Designing a minibinder against the bacterial protease Prp

The binder covered a largely helical surface of the bacterial ribosomal processing cysteine protease Prp, where small and nonpolar side chains lay between tyrosines and acidic residues. A 77-residue minibinder, it met this surface with two helices and the loop between them. All structures and outcomes here were predicted by computation, and none was measured in an assay.

Target sequence: MIDIQFQSEGSNIMSVTITGHADAGPYGYDIVCSAVSALSIGTVNSLSEIAEIHLDVNSAEESGGYLKFTIPTDITQKQMETSQILLKSLQLSLNSIEEEYSEYVNINSL

Starting binder sequence: MTKEKFEELFKETLDRMEKKGIKIPKAIEHNREMIYAVLVEHLKRKGKLGPDDTVSDEDKDELSAEVSEEYKRRFLN

A model of the two together, with the target as the first chain:
Amino acid sequence: MIDIQFQSEGSNIMSVTITGHADAGPYGYDIVCSAVSALSIGTVNSLSEIAEIHLDVNSAEESGGYLKFTIPTDITQKQMETSQILLKSLQLSLNSIEEEYSEYVNINSL
Amino acid sequence: MTKEKFEELFKETLDRMEKKGIKIPKAIEHNREMIYAVLVEHLKRKGKLGPDDTVSDEDKDELSAEVSEEYKRRFLN
């Protein structure tokens, strides 16, 4: 199971945690894991390059995979607004994947 | 690793996806760079590509276009 957690403060998404995307599974699970990984890495890169923020990223490939990234609080309003657009885009894509592959993906928002 | 080897691995991957009835998620299936990235990530997870297996930027652009067209032909009709 790929577990995805969005953590918010008010209306702002402040961190994303993804686990289980390196677990062994049936062939369809591997393709979905690869898609979640590609989207997540692409979003991390976009936050750095487009929102121009210094992202806090923690990753581990062992024990089924672990990726957490956190938006710093000491950024400009423009940087935060750009970050939220990118994070909302990621959230929409991952929600769509969960809807299509609900047996493989679980998303929680707190 | 040569462009032809990437083409062979992609074809094998698409063949297996067809046999298993597995599609790239709908959210990204129209983005050729994402199709390429998903297939490369999958091949790395399977040990078919190492971390240093790369192609030139020109070959990457050609591979992305080719594999996305083939994916669309097989899966999106």

Every mutation was made in the binder, and each mutant was built on and compared with the best design so far.

The first mutant, I24L, was predicted to be beneficial and was carried forward. In the loop, isoleucine had only grazed target I31, while leucine also brushed target E100 and Y101. Binder I28 lost its contact with target A35. Such light contacts did not clearly explain the gain.

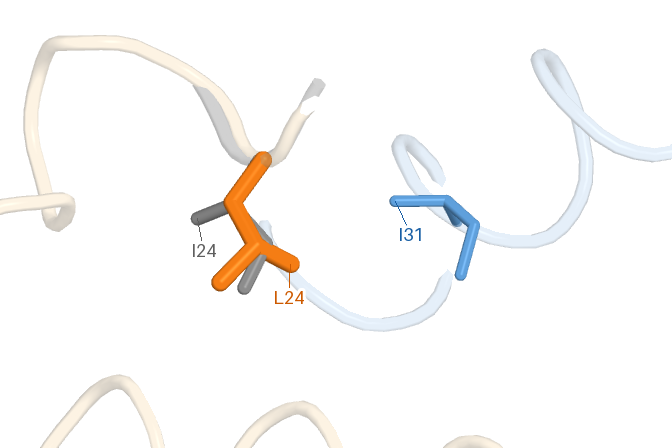
I24L beside target I31, with the old side chain gray, the new one orange and target residues blue. These views use one predicted model apiece and draw its polar contacts as dashes; the discussion ignores those that don't recur across predictions.

I28Y was predicted to be strongly deleterious. This loop isoleucine had rested against target L39, and with tyrosine the binder could not be placed reliably. A large ring with a polar tip may have fitted poorly in that nonpolar spot.

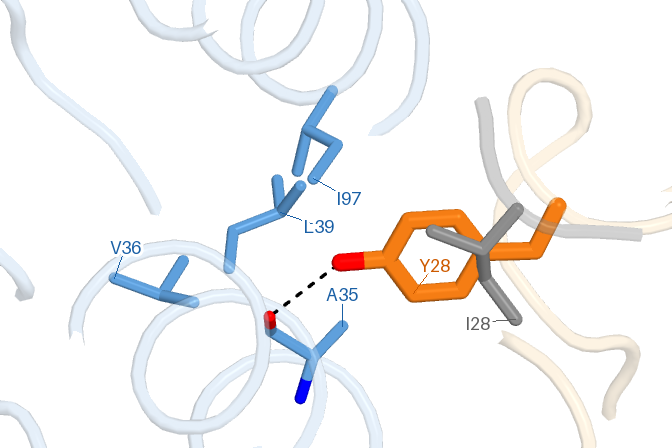
I28Y with target A35, V36, L39 and I97.

For P25F, too, the prediction was strongly deleterious. Proline had nestled against target A35, I97 and Y101, whereas phenylalanine reached only I31, and binder K26 lost its backbone hydrogen bond to target E100. Proline's compact ring restricts the backbone, so it probably shaped the loop as well as filling the site.

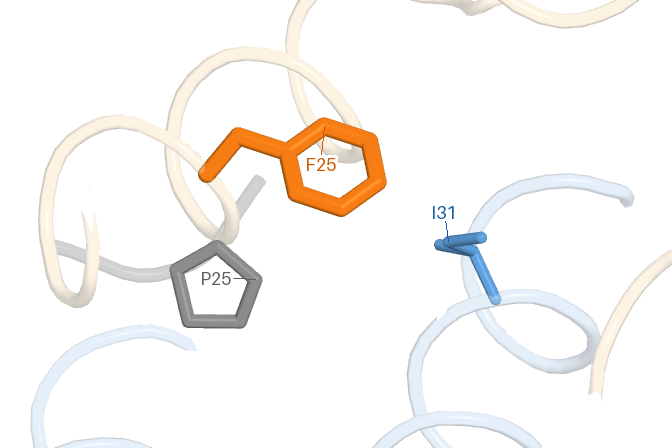
P25F near target I31, with the old binder laid onto the new pose.

R16Y, in the first helix, was predicted to be deleterious. Arginine had lain against target Y27, but tyrosine made no consistent contact with the target in this mutant. Offering one aromatic ring to another did not guarantee stacking.

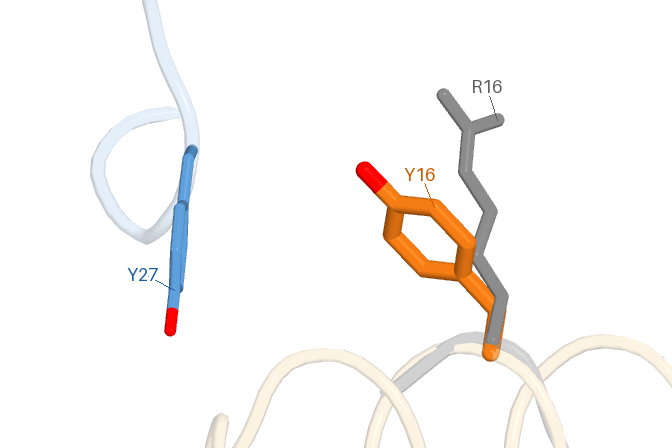
R16Y with target Y27.

In the second helix, E41Y was predicted to be neutral and was not kept. Tyrosine retained glutamate's contacts with target S34 and S37 and added A38. There appeared to be room for a ring, but little reward for it.

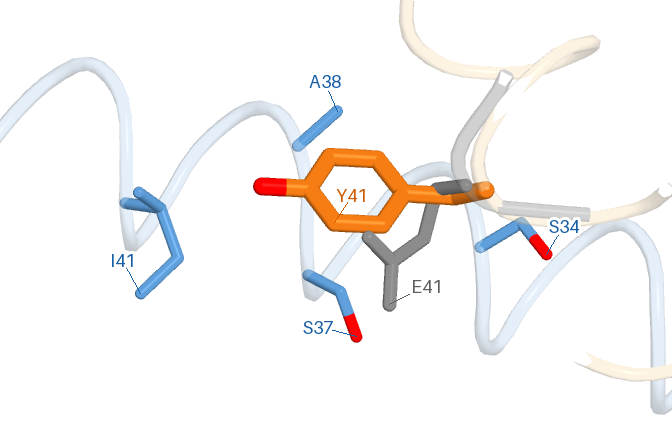
E41Y with target S34, S37, A38 and I41.

Another neutral prediction came with K46R, and lysine stayed. Its salt bridge to target D30 gave way to packing of arginine against target Y27. Meanwhile binder H42 gained contact with D30 and binder M17 lost Y27, so the changes may have offset one another.

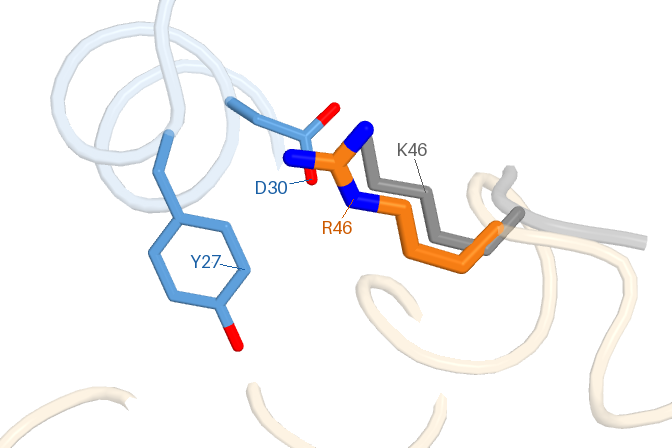
K46R with target Y27 and D30.

The double mutant P25M and H42R was predicted to be strongly deleterious, and it yielded no trustworthy binding arrangement. It removed both the proline lying on target A35, I97 and Y101 and the histidine that hydrogen-bonded to target Y27 and touched I31. The earlier proline replacement made P25M a suspect, but the two effects could not be separated.

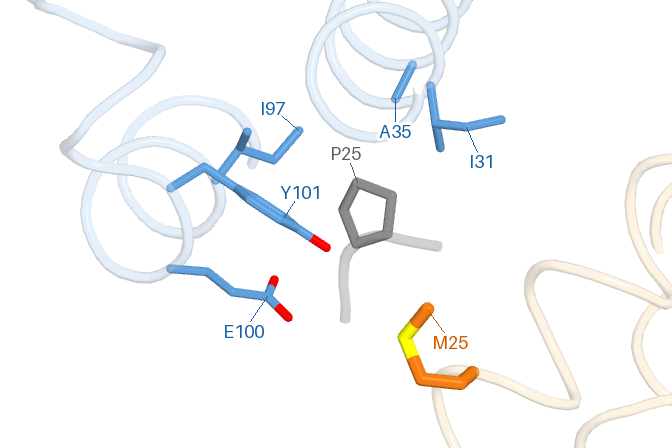
P25M with target I31, A35, I97, E100 and Y101, the mutant laid onto the earlier design's pose.

H42F was predicted to be beneficial and joined I24L in the best design so far. Phenylalanine gave up histidine's hydrogen bond to target Y27 but packed against Y27, D30 and I31, with a backbone hydrogen bond to S34. Binder R45 gained a hydrogen bond to the backbone of target D23, although binder M17 and I22 each lost some packing. A larger, nonpolar ring seemed to suit this patch better than a polar one.

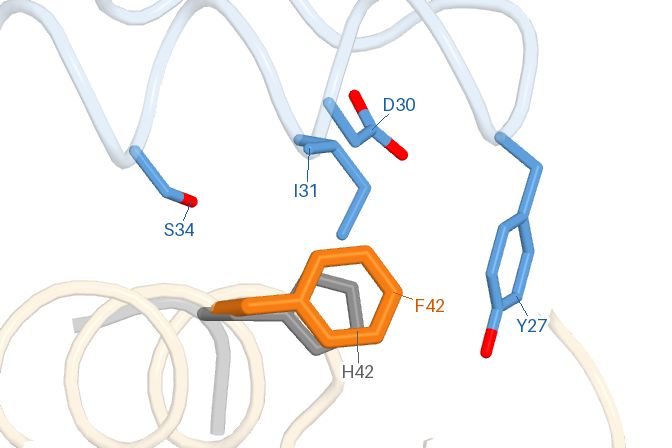
H42F with target Y27, D30, I31 and S34.

Together, I22L and R45E were predicted to be strongly deleterious. Leucine in the loop kept isoleucine's contacts with target Y27 and G28. Arginine had formed a salt bridge with target D30, hydrogen-bonded to the backbone of H21 and D23, and touched C33; glutamate exchanged all this for a hydrogen bond to S34. Losing that network and placing a negative charge near D30 was the likelier cause, though neither mutation was tried alone.

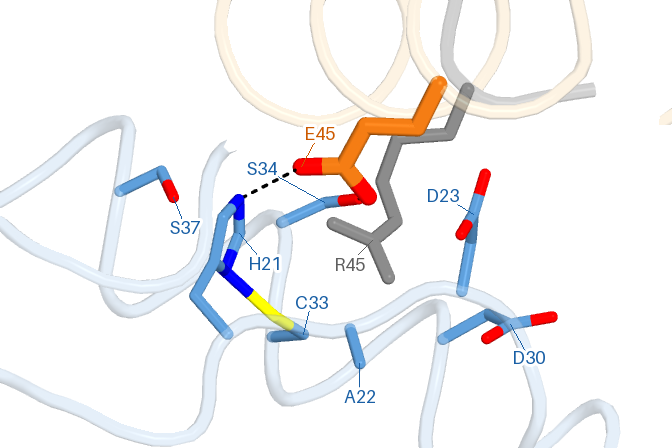
R45E with target H21, A22, D23, D30, C33, S34 and S37.

Pairing R16Y with R45T also gave a strongly deleterious prediction. This time tyrosine did lie against target Y27, as arginine had. Threonine, short and uncharged, merely skimmed target S34 and replaced none of the interactions of binder R45. That again suggested a need for arginine's reach and charge, but R16Y had been unfavorable by itself and may have contributed.

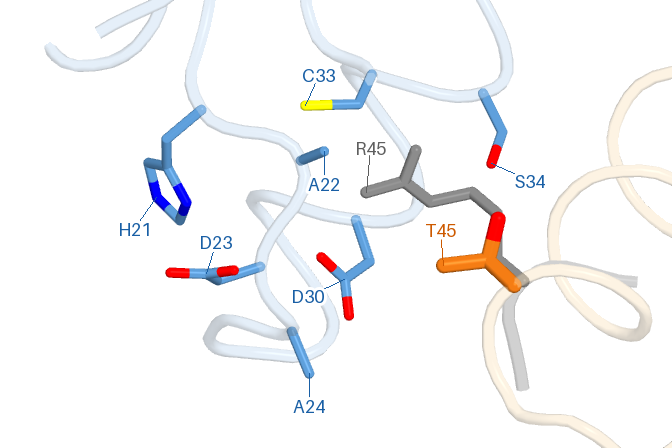
R45T with target H21, A22, D23, A24, D30, C33 and S34.

Back in the loop, A27L was predicted to be deleterious. Leucine kept alanine's contacts with target S93 and I97 and added L39, but binder I28 shifted from target L39 to A35. The added bulk may have displaced a neighbor that was already well seated.

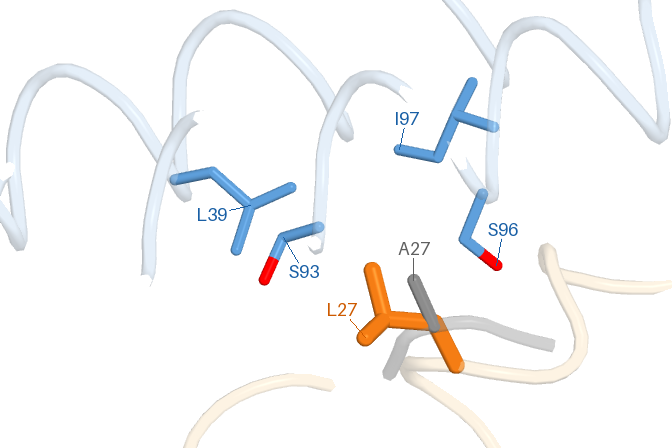
A27L with target L39, S93, S96 and I97.

With A27Y, the predicted effect was strongly deleterious. The binder moved to a different pose, in which its new tyrosine met target I41 instead of S93 and I97. The ring was probably too large for the space alanine had occupied.

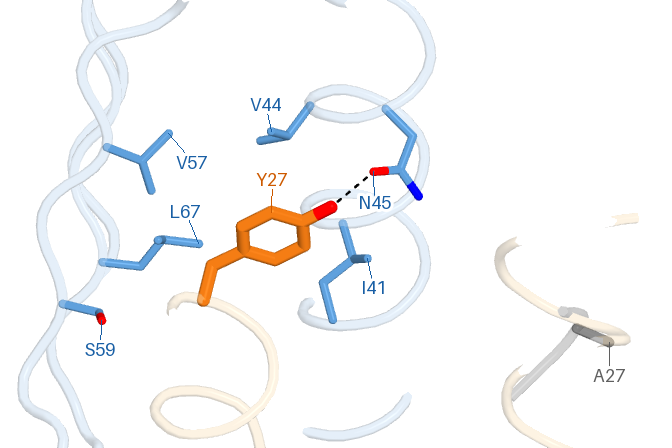
A27Y with target I41, V44, N45, V57, S59 and L67, the old binder laid onto the new pose.

The combination of K20R and L24F was predicted to be strongly deleterious. Lysine in the first helix had leaned on target Y27, and leucine had lightly touched target I31, E100 and Y101. The mutant had no dependable pose, so crowding of the loop by phenylalanine remained a conjecture, and an effect of arginine could not be excluded.

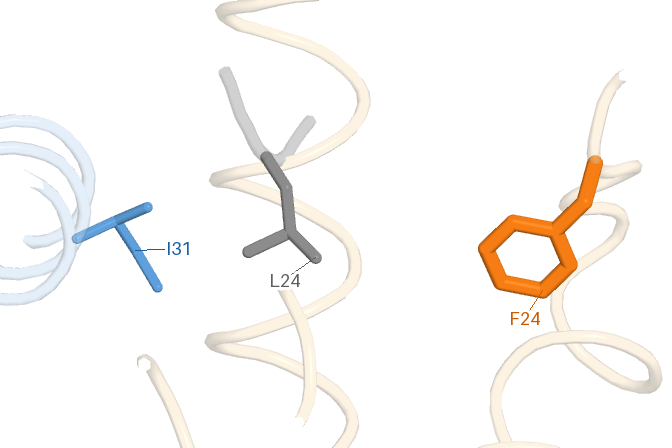
L24F near target I31, with the mutant laid onto the earlier design's pose.

R16A with K26Q was predicted to be beneficial, and both mutations were carried forward. Alanine still touched target Y27, and glutamine in the loop preserved lysine's packing and backbone hydrogen bond with target E100. Elsewhere, binder E41 lost contact with target S37 and binder K46 with Y27. The contacts did not explain the improvement, and neither mutation could be credited alone, but both positive charges seemed dispensable.

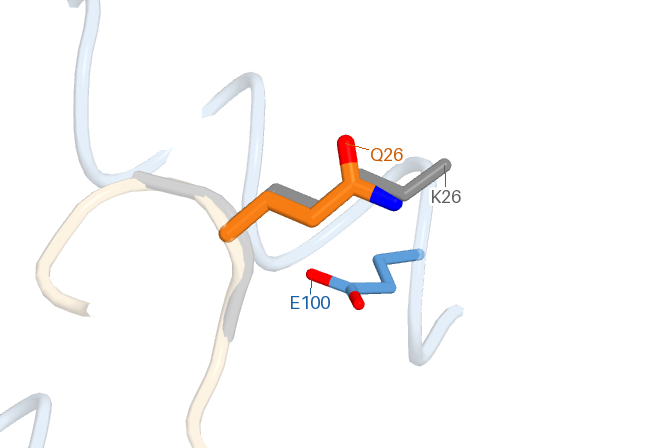
K26Q with target E100.

F42M was predicted to be strongly deleterious. Methionine kept the contacts with target Y27, I31 and S34 but missed D30. Binder R45 and K46 also lost their packing against D30, and new contacts with I31 from other binder residues did not compensate. A rigid ring, whether histidine or phenylalanine, may have organized this region better than a flexible chain.

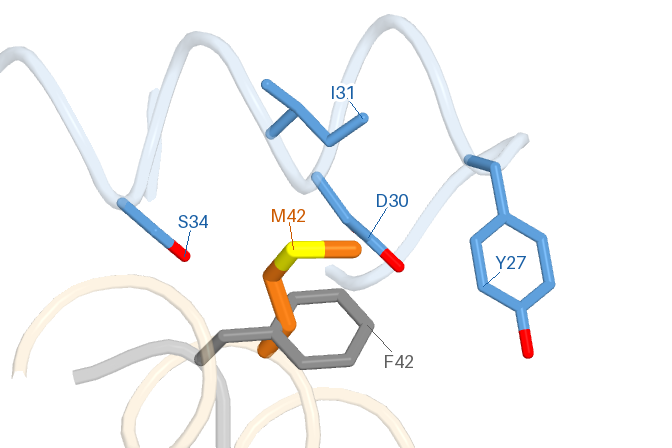
F42M with target Y27, D30, I31 and S34.

The prediction for A27K was strongly deleterious. Lysine retained alanine's contact with target S93 but lost I97. Like leucine and tyrosine, it was probably too large, and it also brought a charge to a partly nonpolar site.

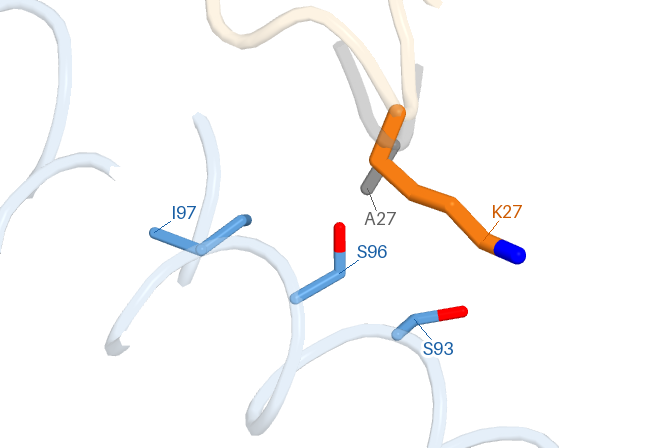
A27K with target S93, S96 and I97.

The best design overall carried R16A, I24L, K26Q and H42F. It was predicted to be a large improvement on the start, and its interface was modelled with confidence.

Final binder sequence: MTKEKFEELFKETLDAMEKKGIKLPQAIEHNREMIYAVLVEFLKRKGKLGPDDTVSDEDKDELSAEVSEEYKRRFLN

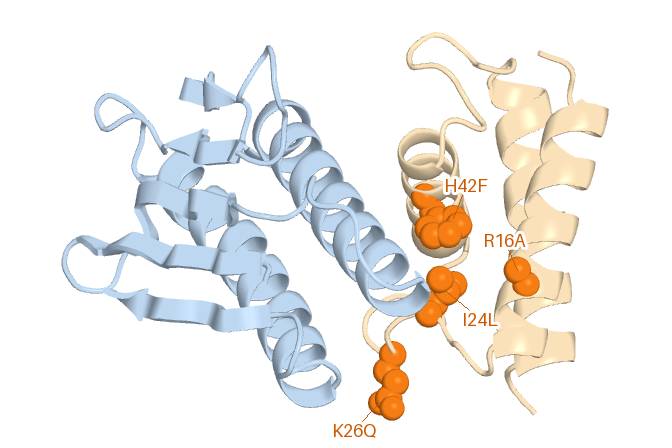
The final complex, with the target pale blue, the binder pale orange and side chains that differed from the start as orange spheres.

In the binder's loop, the predictions favored compact, nonpolar side chains: P25 against target A35, I97 and Y101, A27 against target S93 and I97, and I28 against target L39. Leucine was preferred to isoleucine at position 24. Binder positions 23 and 26 made backbone hydrogen bonds to target Y101 and E100, and position 26 did not need a charge. Enlarging position 25, 27 or 28 was consistently disfavored.

In the binder's second helix, the predictions favored phenylalanine at position 42, against target Y27, D30 and I31. They also appeared to favor a long, positive arginine at 45, reaching target D30 and the backbone of H21 and D23. Binder M34 and V38 supplied nonpolar packing but were never varied, while positions 41 and 46 tolerated the replacements tried. The choices to avoid were methionine at 42, tyrosine at 16 in the first helix, where alanine sufficed, and probably short or acidic residues at 45.